Antibody variants against a Roadblock/LAMTOR2 domain-containing protein

A phenylalanine juts from a helix of the target, a Roadblock/LAMTOR2 domain-containing protein, and both chains of the starting antibody Fv gather around its ring. Acidic residues share that helix, and a nearby strand and loops complete the site. None of these antibodies has been made or assayed, so every structure and outcome is a prediction.

Target sequence: MVAEALDRLHDRHPGCETLAFADLSTQMVLITNAKTTFRREGLDSLCAEAALAFGTDREPAIGDGAARTVFVATRDHLRIYLRSAHEPHDVLCCVCAHDTAIDFFLQDARACLETISHDV

Starting antibody: VH: EVQLVQSGAEVKKPGESLKISCKGSGYSSTDRLLGWVRQMPGKGLEWMGIIDVKNSDARYSPSFQGQVTISADKSITTAYLQWSSLKASDTAMYYCARFFGIQTPENLHWGQGTLVTVSS VL: DIVMTQTPLSSPVTLGQPASISCRSSQSLLALIGKRFLYWLQQRPGQPPRLLIYEISKRASGVPDRFSGSGAGTDFTLKISRVEAEDVGVYYCMQGLQLPKTFGGGTKVEIK

Predicted starting complex, target first:
Amino acid sequence: MVAEALDRLHDRHPGCETLAFADLSTQMVLITNAKTTFRREGLDSLCAEAALAFGTDREPAIGDGAARTVFVATRDHLRIYLRSAHEPHDVLCCVCAHDTAIDFFLQDARACLETISHDV
Amino acid sequence: EVQLVQSGAEVKKPGESLKISCKGSGYSSTDRLLGWVRQMPGKGLEWMGIIDVKNSDARYSPSFQGQVTISADKSITTAYLQWSSLKASDTAMYYCARFFGIQTPENLHWGQGTLVTVSS
Amino acid sequence: DIVMTQTPLSSPVTLGQPASISCRSSQSLLALIGKRFLYWLQQRPGQPPRLLIYEISKRASGVPDRFSGSGAGTDFTLKISRVEAEDVGVYYCMQGLQLPKTFGGGTKVEIK
């Protein structure tokens, strides 16, 4: 169910190579799209960055604590972090090519996140 | 210089079809998004939808879903807004706007507007 | 959808006096430090809109420095330090964070 939703999102946006559903409270990646090339260490780094950006029970967020979307631009890719409106510990961590149609991806990714967060 | 040139004013009767155009020039490879905005007489701006001209993927505001069709012809850098059956309430100024995208927020440009008048 | 609530509806102003326009979003428009998705548009009478301010506070090319934007999170302000006759028109805030893009209801600036 969650894995299938992430794979459909990836199929629609193939430039977004890695899609990882994670829990901020445990700081663990729970599941990824099947085609991700990211290893455990890389996934842990994504989740840690999401926790830094959104805050945890122990540490406040950097910037606006109400933010539900975070971008981090790197030399090689764009990292996008989305926080669920309904389950504030649920996040989607995305690694995307710089030429991704971001507005379209964000709409689809947000819909995906809210769907999989509701299923818990 | 980026320019958006819209087709001329239209006077129509209810029930008629209509297709208006927005032709862009000065496009770069990163400037793929074109949006349509309605302004009813004496009213504010309303987002209708957006198209990725590169792949013809169109997304609509909920209020306009199923009411209009947004399309593009990338070979001539032109986007279209189309009604199958006009209503008197479609009387408005219609603007195209290039690149409401997150990646280049400073490159928001507007067409001159197309006035559509629908009356018996 | 992100709702943009703009006040006042109308701002009559004496020439040379300041004007201030407020905009509130239903969700935070912050995405990353340095990336802010709040825009201000100016629409002079009979003209299409033009970009005035992007990223809350950055002036678009050719915009005079009497226009300034500020704000954080969900609360944003456009200020005109000394209103001139050419500043008459309607001003809109717009969010660029999520589709559909959404506008405030507009604020008419006029000379009294």
């Amino acid at each position: 169910m969650v894995a299938e939703a992430l794979d459909r999102l990836h199929d629609r946006h193939p430039g977004c190579e890695t899609l990882a559903f994670a829990d901020l409270s445990t700081q663990m990646v729970l599941i990824t799209n099947a085609k991700t090339t990211f290893r455990r260490e890389g996934l842990d780094s994504l989740c840690a960055e999401a926790a830094l950006a959104f805050g945890t029970d122990r540490e406040p967020a950097i910037g606006d604590g109400a933010a539900r979307t975070v971008f981090v631009a790197t030399r090689d890719h764009l990292r996008i972090y989305l926080r669920s409106a309904h389950e504030p510990h649920d996040v989607l961590c995305c690694v995307c090519a710089h030429d991704t149609a971001i507005d379209f991806f964000l709409q689809d990714a947000r819909a995906c996140l809210e769907t999989i967060s509701h299923d818990v | 210089e980026v320019q958006l040139v819209q087709s001329g004013a239209e006077v129509k009767k209810p029930g008629e079809s209509l297709k208006i155009s927005c032709k862009g020039s000065g496009y770069s490879s990163t400037d793929r998004l074109l949006g349509w905005v309605r302004q009813m007489p004496g009213k504010g701006l309303e987002w209708m939808g957006i198209i990725d001209v590169k792949n013809s993927d169109a997304r609509y505001s909920p209020s306009f879903q199923g009411q209009v069709t947004i399309s593009a012809d990338k070979s001539i850098t032109t986007a279209y807004l189309q009604w199958s059956s006009l209503k008197a309430s479609d009387t408005a100024m219609y603007y195209c706007a290039r690149f409401f995208g997150i990646q280049t927020p400073e490159n928001l440009h507007w067409g001159q507007g197309t006035l559509v008048t629908v009356s018996s | 959808d992100i709702v943009m609530t703009q006040t006042p509806l109308s701002s009559p102003v004496t020439l040379g006096q300041p004007a201030s326009i407020s905009c509130r979003s239903s969700q935070s428009l912050l995405a990353l430090i340095g990336k802010r998705f709040l825009y201000w548009l100016q629409q002079r009478p009979g003209q299409p809109p033009r970009l005035l301010i992007y990223e809350i506070s950055k002036r678009a090319s050719g915009v005079p420095d009497r226009f300034s934007g500020s704000g954080a999170g969900t609360d944003f302000t456009l200020k005109i330090s000394r209103v001139e006759a050419e500043d008459v028109g309607v001003y809109y805030c717009m969010q660029g964070l999520q589709l559909p893009k959404t506008f405030g209801g507009g604020t008419k600036v006029e000379i009294k």

Residues are numbered sequentially along each chain, not by an antibody scheme. Each mutant is compared with the template, the best design so far.

The first mutant combines heavy-chain D57L and R59H. Both original residues lie against the target's phenylalanine, F104. R59 also hydrogen-bonds to target Q107 and forms a salt bridge with D108, despite the like charge of target R12 nearby. The pair is predicted to weaken binding. The antibody cannot be placed reliably, so lost polar contacts are only a plausible cause.

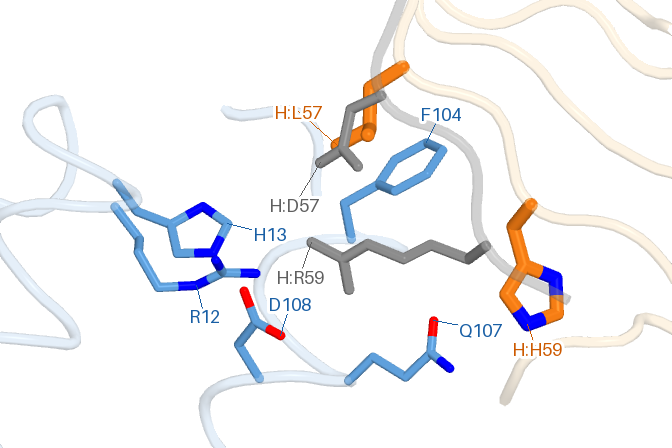
Heavy-chain D57L and R59H appear with old side chains gray, new ones orange, and target R12, H13, F104, Q107 and D108 blue. Dashes in these pictures mark polar contacts in a single prediction; the text follows the consensus of the predictions, so the two can differ.

Heavy-chain F99G comes with light-chain Q98E. F99 has no lasting target contact, while Q98 grazes target R110. This mutant ranks higher and becomes the template. Neither position adds contacts, but the backbone of heavy-chain I102 gains a hydrogen bond to target D103, and light-chain S28 shifts its hydrogen bond from target D64 to the G65 backbone. Glycine may let CDR-H3 resettle, or glutamate may attract R110.

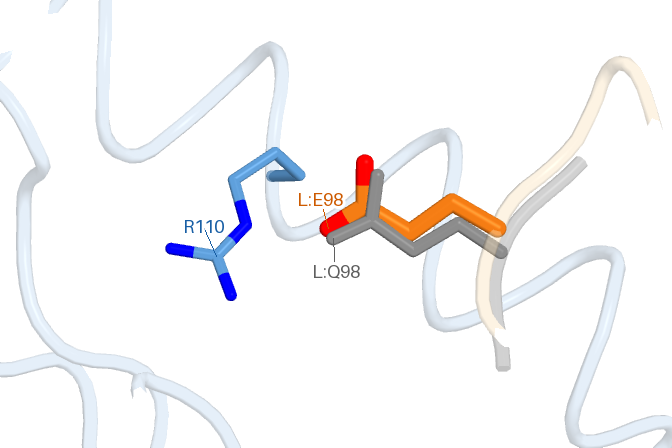
Light-chain Q98E is shown with target R110.

Heavy-chain G101N and light-chain A31L enlarge two small residues, the glycine brushing target D103 and the alanine resting on target F71. The modelled interaction gets weaker. L31 still meets F71, but N101 holds no contact and heavy-chain I102 loses its hydrogen bond to D103. A disturbed CDR-H3 is a possible cause, though either mutation could contribute.

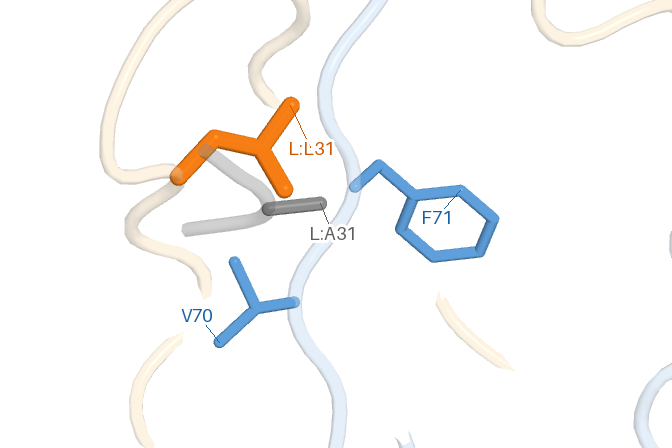
Light-chain A31L is shown with target V70 and F71, the old antibody overlaid on the new pose.

Light-chain L32F and I33L alter CDR-L1 along the target's strand. L32 touches target A67 and V70 and shares a backbone hydrogen bond with T69, while I33 covers target F71 and V72. The ranking hardly moves, and the template stays. F32 keeps only V70 and L33 just skims F71, suggesting that the lost contacts are dispensable.

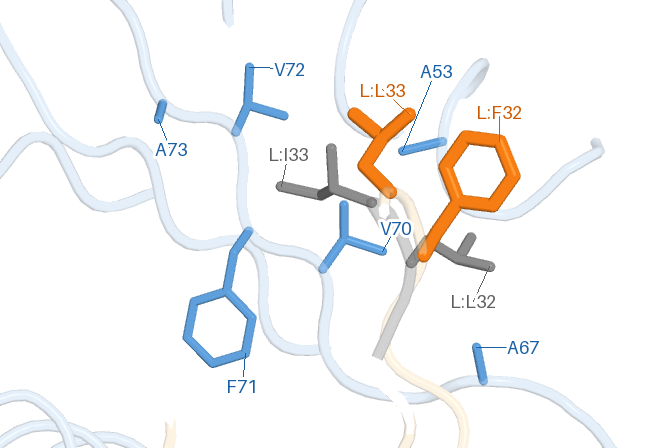
Light-chain L32F and I33L appear with target A53, A67, V70, F71, V72 and A73.

Light-chain E98Q restores the glutamine near target R110, and light-chain L99Y replaces a leucine nestled against target D103, F104 and Q107. By the model, this mutant is less likely to bind. Q98 loses touch with R110, and Y99 retains only Q107. The rigid ring may fit the helix poorly, or the missing charge may matter.

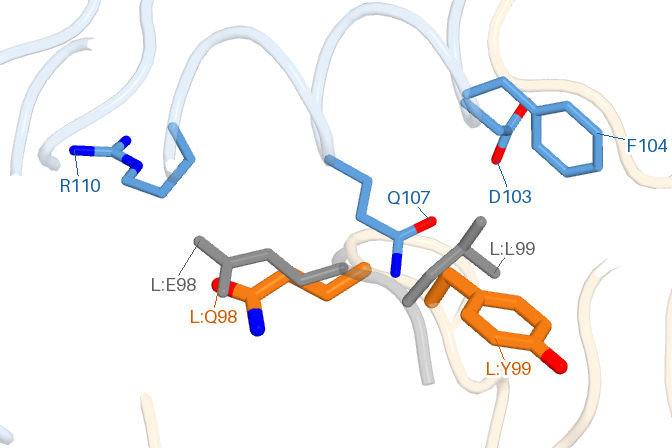
Light-chain E98Q and L99Y appear with target D103, F104, Q107 and R110.

Heavy-chain I102V shortens a residue touching target F71 and D103, and light-chain L32V shortens one touching target A67, T69 and V70. Predicted binding is about the same, so neither is kept. V102 trades F71 for target I102, and V32 gives up A67. Both preserve their backbone hydrogen bonds, which may explain the tolerance.

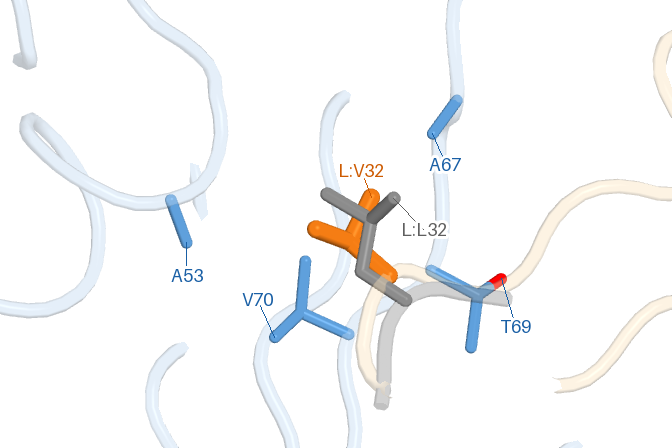
Light-chain L32V is shown with target A53, A67, T69 and V70.

Heavy-chain R59L, on its own, replaces the arginine that reaches target F104, Q107 and D108. It is predicted to impair binding severely. No dependable pose emerges, but leucine can supply neither the side-chain hydrogen bond nor the salt bridge. These probably outweigh any repulsion between the arginine and target R12.

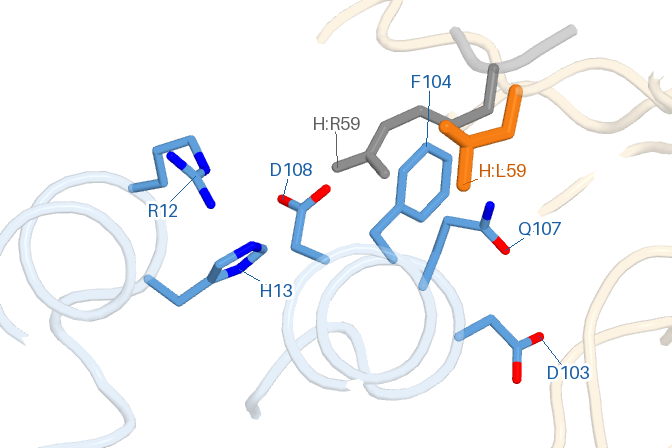
Heavy-chain R59L appears with target R12, H13, D103, F104, Q107 and D108.

Light-chain L99M changes the leucine on target D103, F104 and Q107. The mutant ranks about level with the template, which stays. Methionine maintains all three contacts, presumably because a flexible hydrophobic chain can follow the surface much as leucine does.

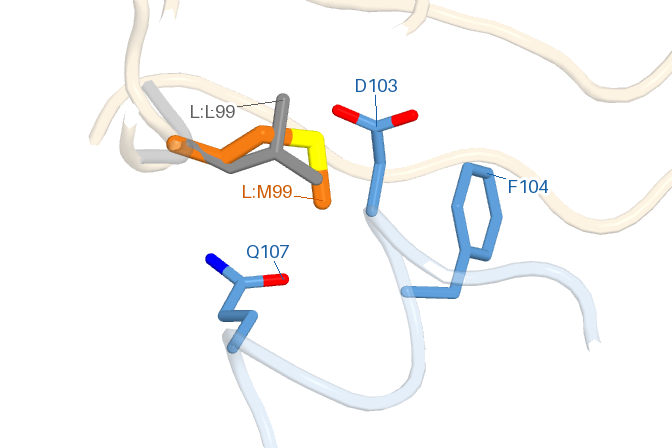
Light-chain L99M is shown with target D103, F104 and Q107.

Light-chain R36G removes a CDR-L1 side chain with no persistent target contact. The mutation is predicted to strengthen binding and is carried forward. Glycine makes no contact either. Light-chain L32 even loses target A67 and its backbone bond to T69, and light-chain I33 leaves target V72, so the contacts do not explain the gain.

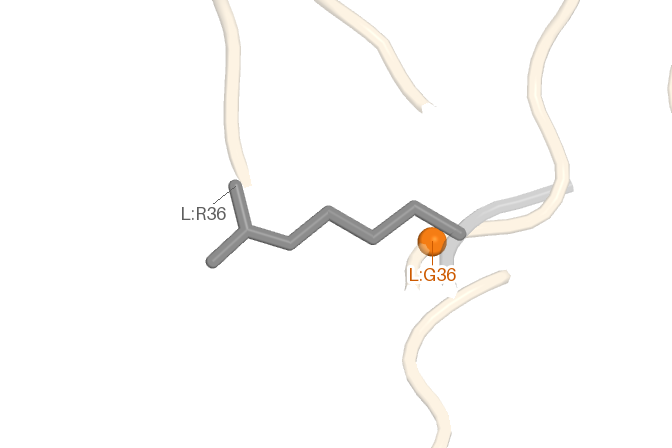
Light-chain R36G is shown with no target residue near enough to draw.

Heavy-chain R59L is now paired with heavy-chain G101N, replacing the arginine on target F104, Q107 and D108 and the glycine beside D103. The modelled interaction gets much weaker. L59 touches F104 and Q107 without polar bonds, N101 makes no stable contact, and heavy-chain I102 again loses its bond to D103. R59L could account for the drop, given its effect alone.

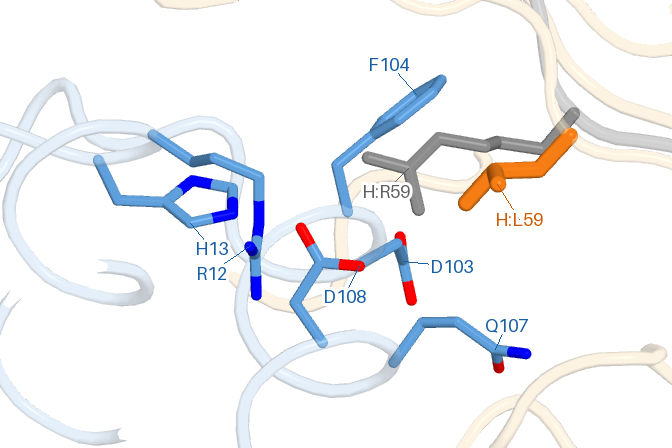
Heavy-chain R59L is drawn among target R12, H13, D103, F104, Q107 and D108.

Heavy-chain G101R puts a long, positive side chain in place of the glycine that brushes target D103. Predicted binding is essentially unchanged, and the glycine stays. Arginine also only grazes D103, forming no salt bridge. Its tolerance suggests that size alone does not explain the G101N mutants.

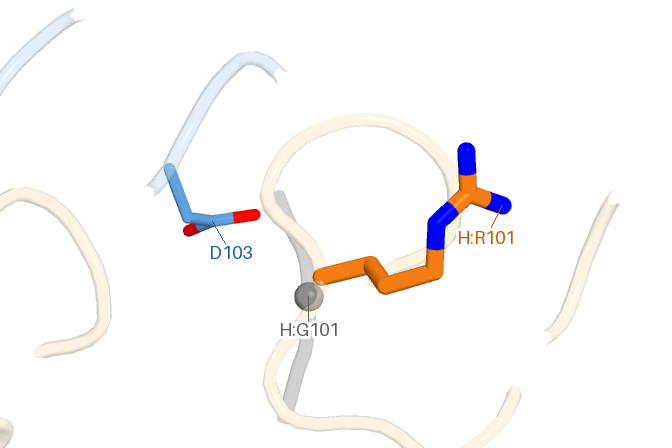
Heavy-chain G101R is shown with target D103.

Light-chain I33V trims a residue that now only skims target F71. The rank holds steady, as does the template. Valine has no regular target contact, so that light touch probably contributes little.

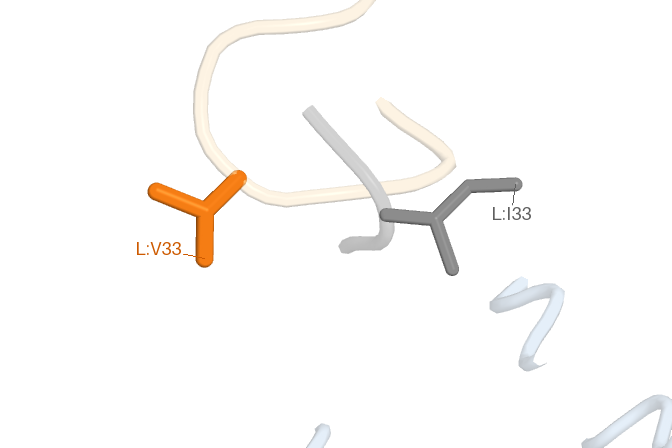
Light-chain I33V appears with the old antibody overlaid on the new pose and no target residue in range.

Heavy-chain L108P changes a CDR-H3 residue with no sustained target contact. The model finds this mutant about as likely to bind, and it is not kept. Proline also stays off the target, although heavy-chain I102 picks up target I102. The loop apparently accepts a stiffer backbone here.

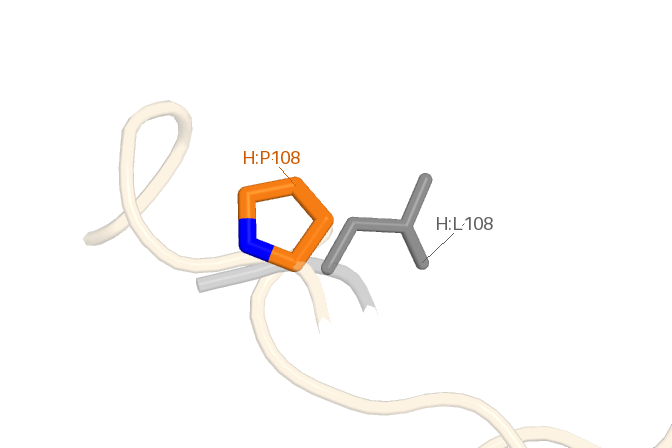
Heavy-chain L108P is shown with no target residue close enough to include.

Heavy-chain L33H and D57Y change two residues bordering target F104, with L33 also touching target D103. The mutant ranks lower. H33 keeps F104 but loses D103, Y57 scarcely reaches F104, and light-chain L99 slips off the ring. One or both aromatic replacements may disrupt the close fit around it.

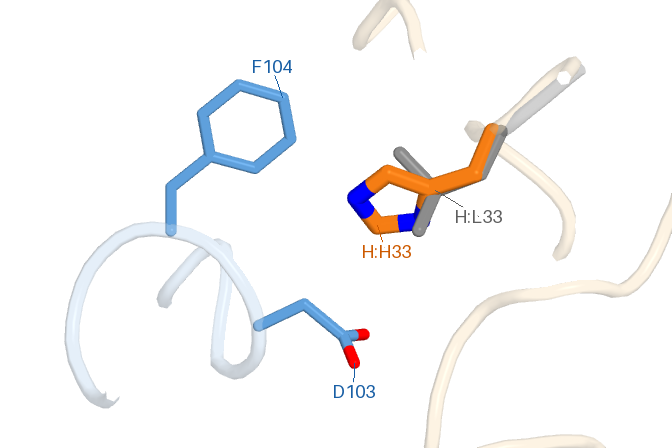
Heavy-chain L33H appears with target D103 and F104.

Heavy-chain F100M and light-chain I33P replace residues in glancing contact with target D103 and F71, respectively. Together they are predicted to improve binding, and both enter the template. Their own contacts remain faint, but heavy-chain I102 gains target I102, light-chain Q27 hydrogen-bonds to target R68, and light-chain A31 meets target T69. Proline may shape CDR-L1 while methionine eases CDR-H3 packing, though their effects cannot be separated.

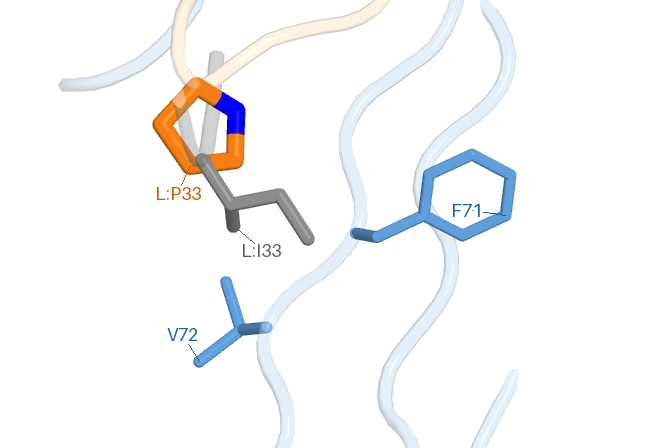
Light-chain I33P is shown with target F71 and V72.

Heavy-chain I50V shortens a residue against target F104, while light-chain K101Y replaces a lysine salt-bridged to target D103. The modelled interaction is about as strong as before, so the template stands. V50 still touches F104, Y101 hydrogen-bonds to D103, and heavy-chain I102 adds target L106. One polar partner for D103 seems able to replace another.

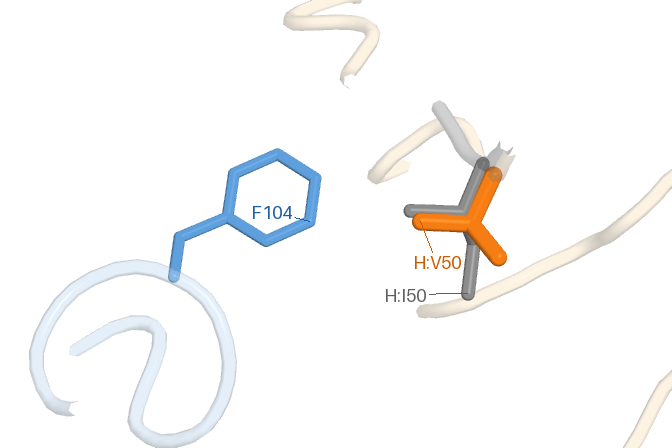
Heavy-chain I50V is shown with target F104.

The best design carries heavy-chain F99G and F100M with light-chain I33P, R36G and Q98E. It ranks far higher than the start, and its interface is predicted with confidence.

Final antibody: VH: EVQLVQSGAEVKKPGESLKISCKGSGYSSTDRLLGWVRQMPGKGLEWMGIIDVKNSDARYSPSFQGQVTISADKSITTAYLQWSSLKASDTAMYYCARGMGIQTPENLHWGQGTLVTVSS VL: DIVMTQTPLSSPVTLGQPASISCRSSQSLLALPGKGFLYWLQQRPGQPPRLLIYEISKRASGVPDRFSGSGAGTDFTLKISRVEAEDVGVYYCMQGLELPKTFGGGTKVEIK

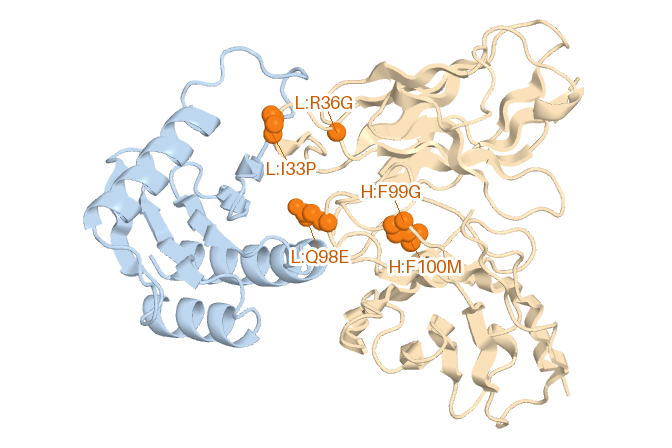
The whole final complex shows the target in pale blue and the antibody in pale orange, with side chains that differ from the start as orange spheres.

The predictions favor, most clearly, arginine at heavy-chain 59, where it lies on target F104 and bonds to Q107 and D108. Around F104 they favor keeping heavy-chain L33, D52 and D57, with isoleucine or valine at heavy-chain 50 and leucine or methionine at light-chain 99. Target D103 suits a hydrogen bond from the backbone of heavy-chain 102, either isoleucine or valine, plus a donor such as lysine or tyrosine at light-chain 101. Light-chain E98 complements target R110, forming a salt bridge in the final model.

Along the target's strand, light-chain 32 accepts several hydrophobic side chains, and in the final model its backbone pairs with target T69 and F71. The predicted gains come from loop positions with little direct contact, which suggests that loop shape matters. The model disfavors losing the heavy-chain arginine at 59 and, on the less certain evidence of paired mutations, placing asparagine at heavy-chain 101 or crowding target F104 with aromatic rings.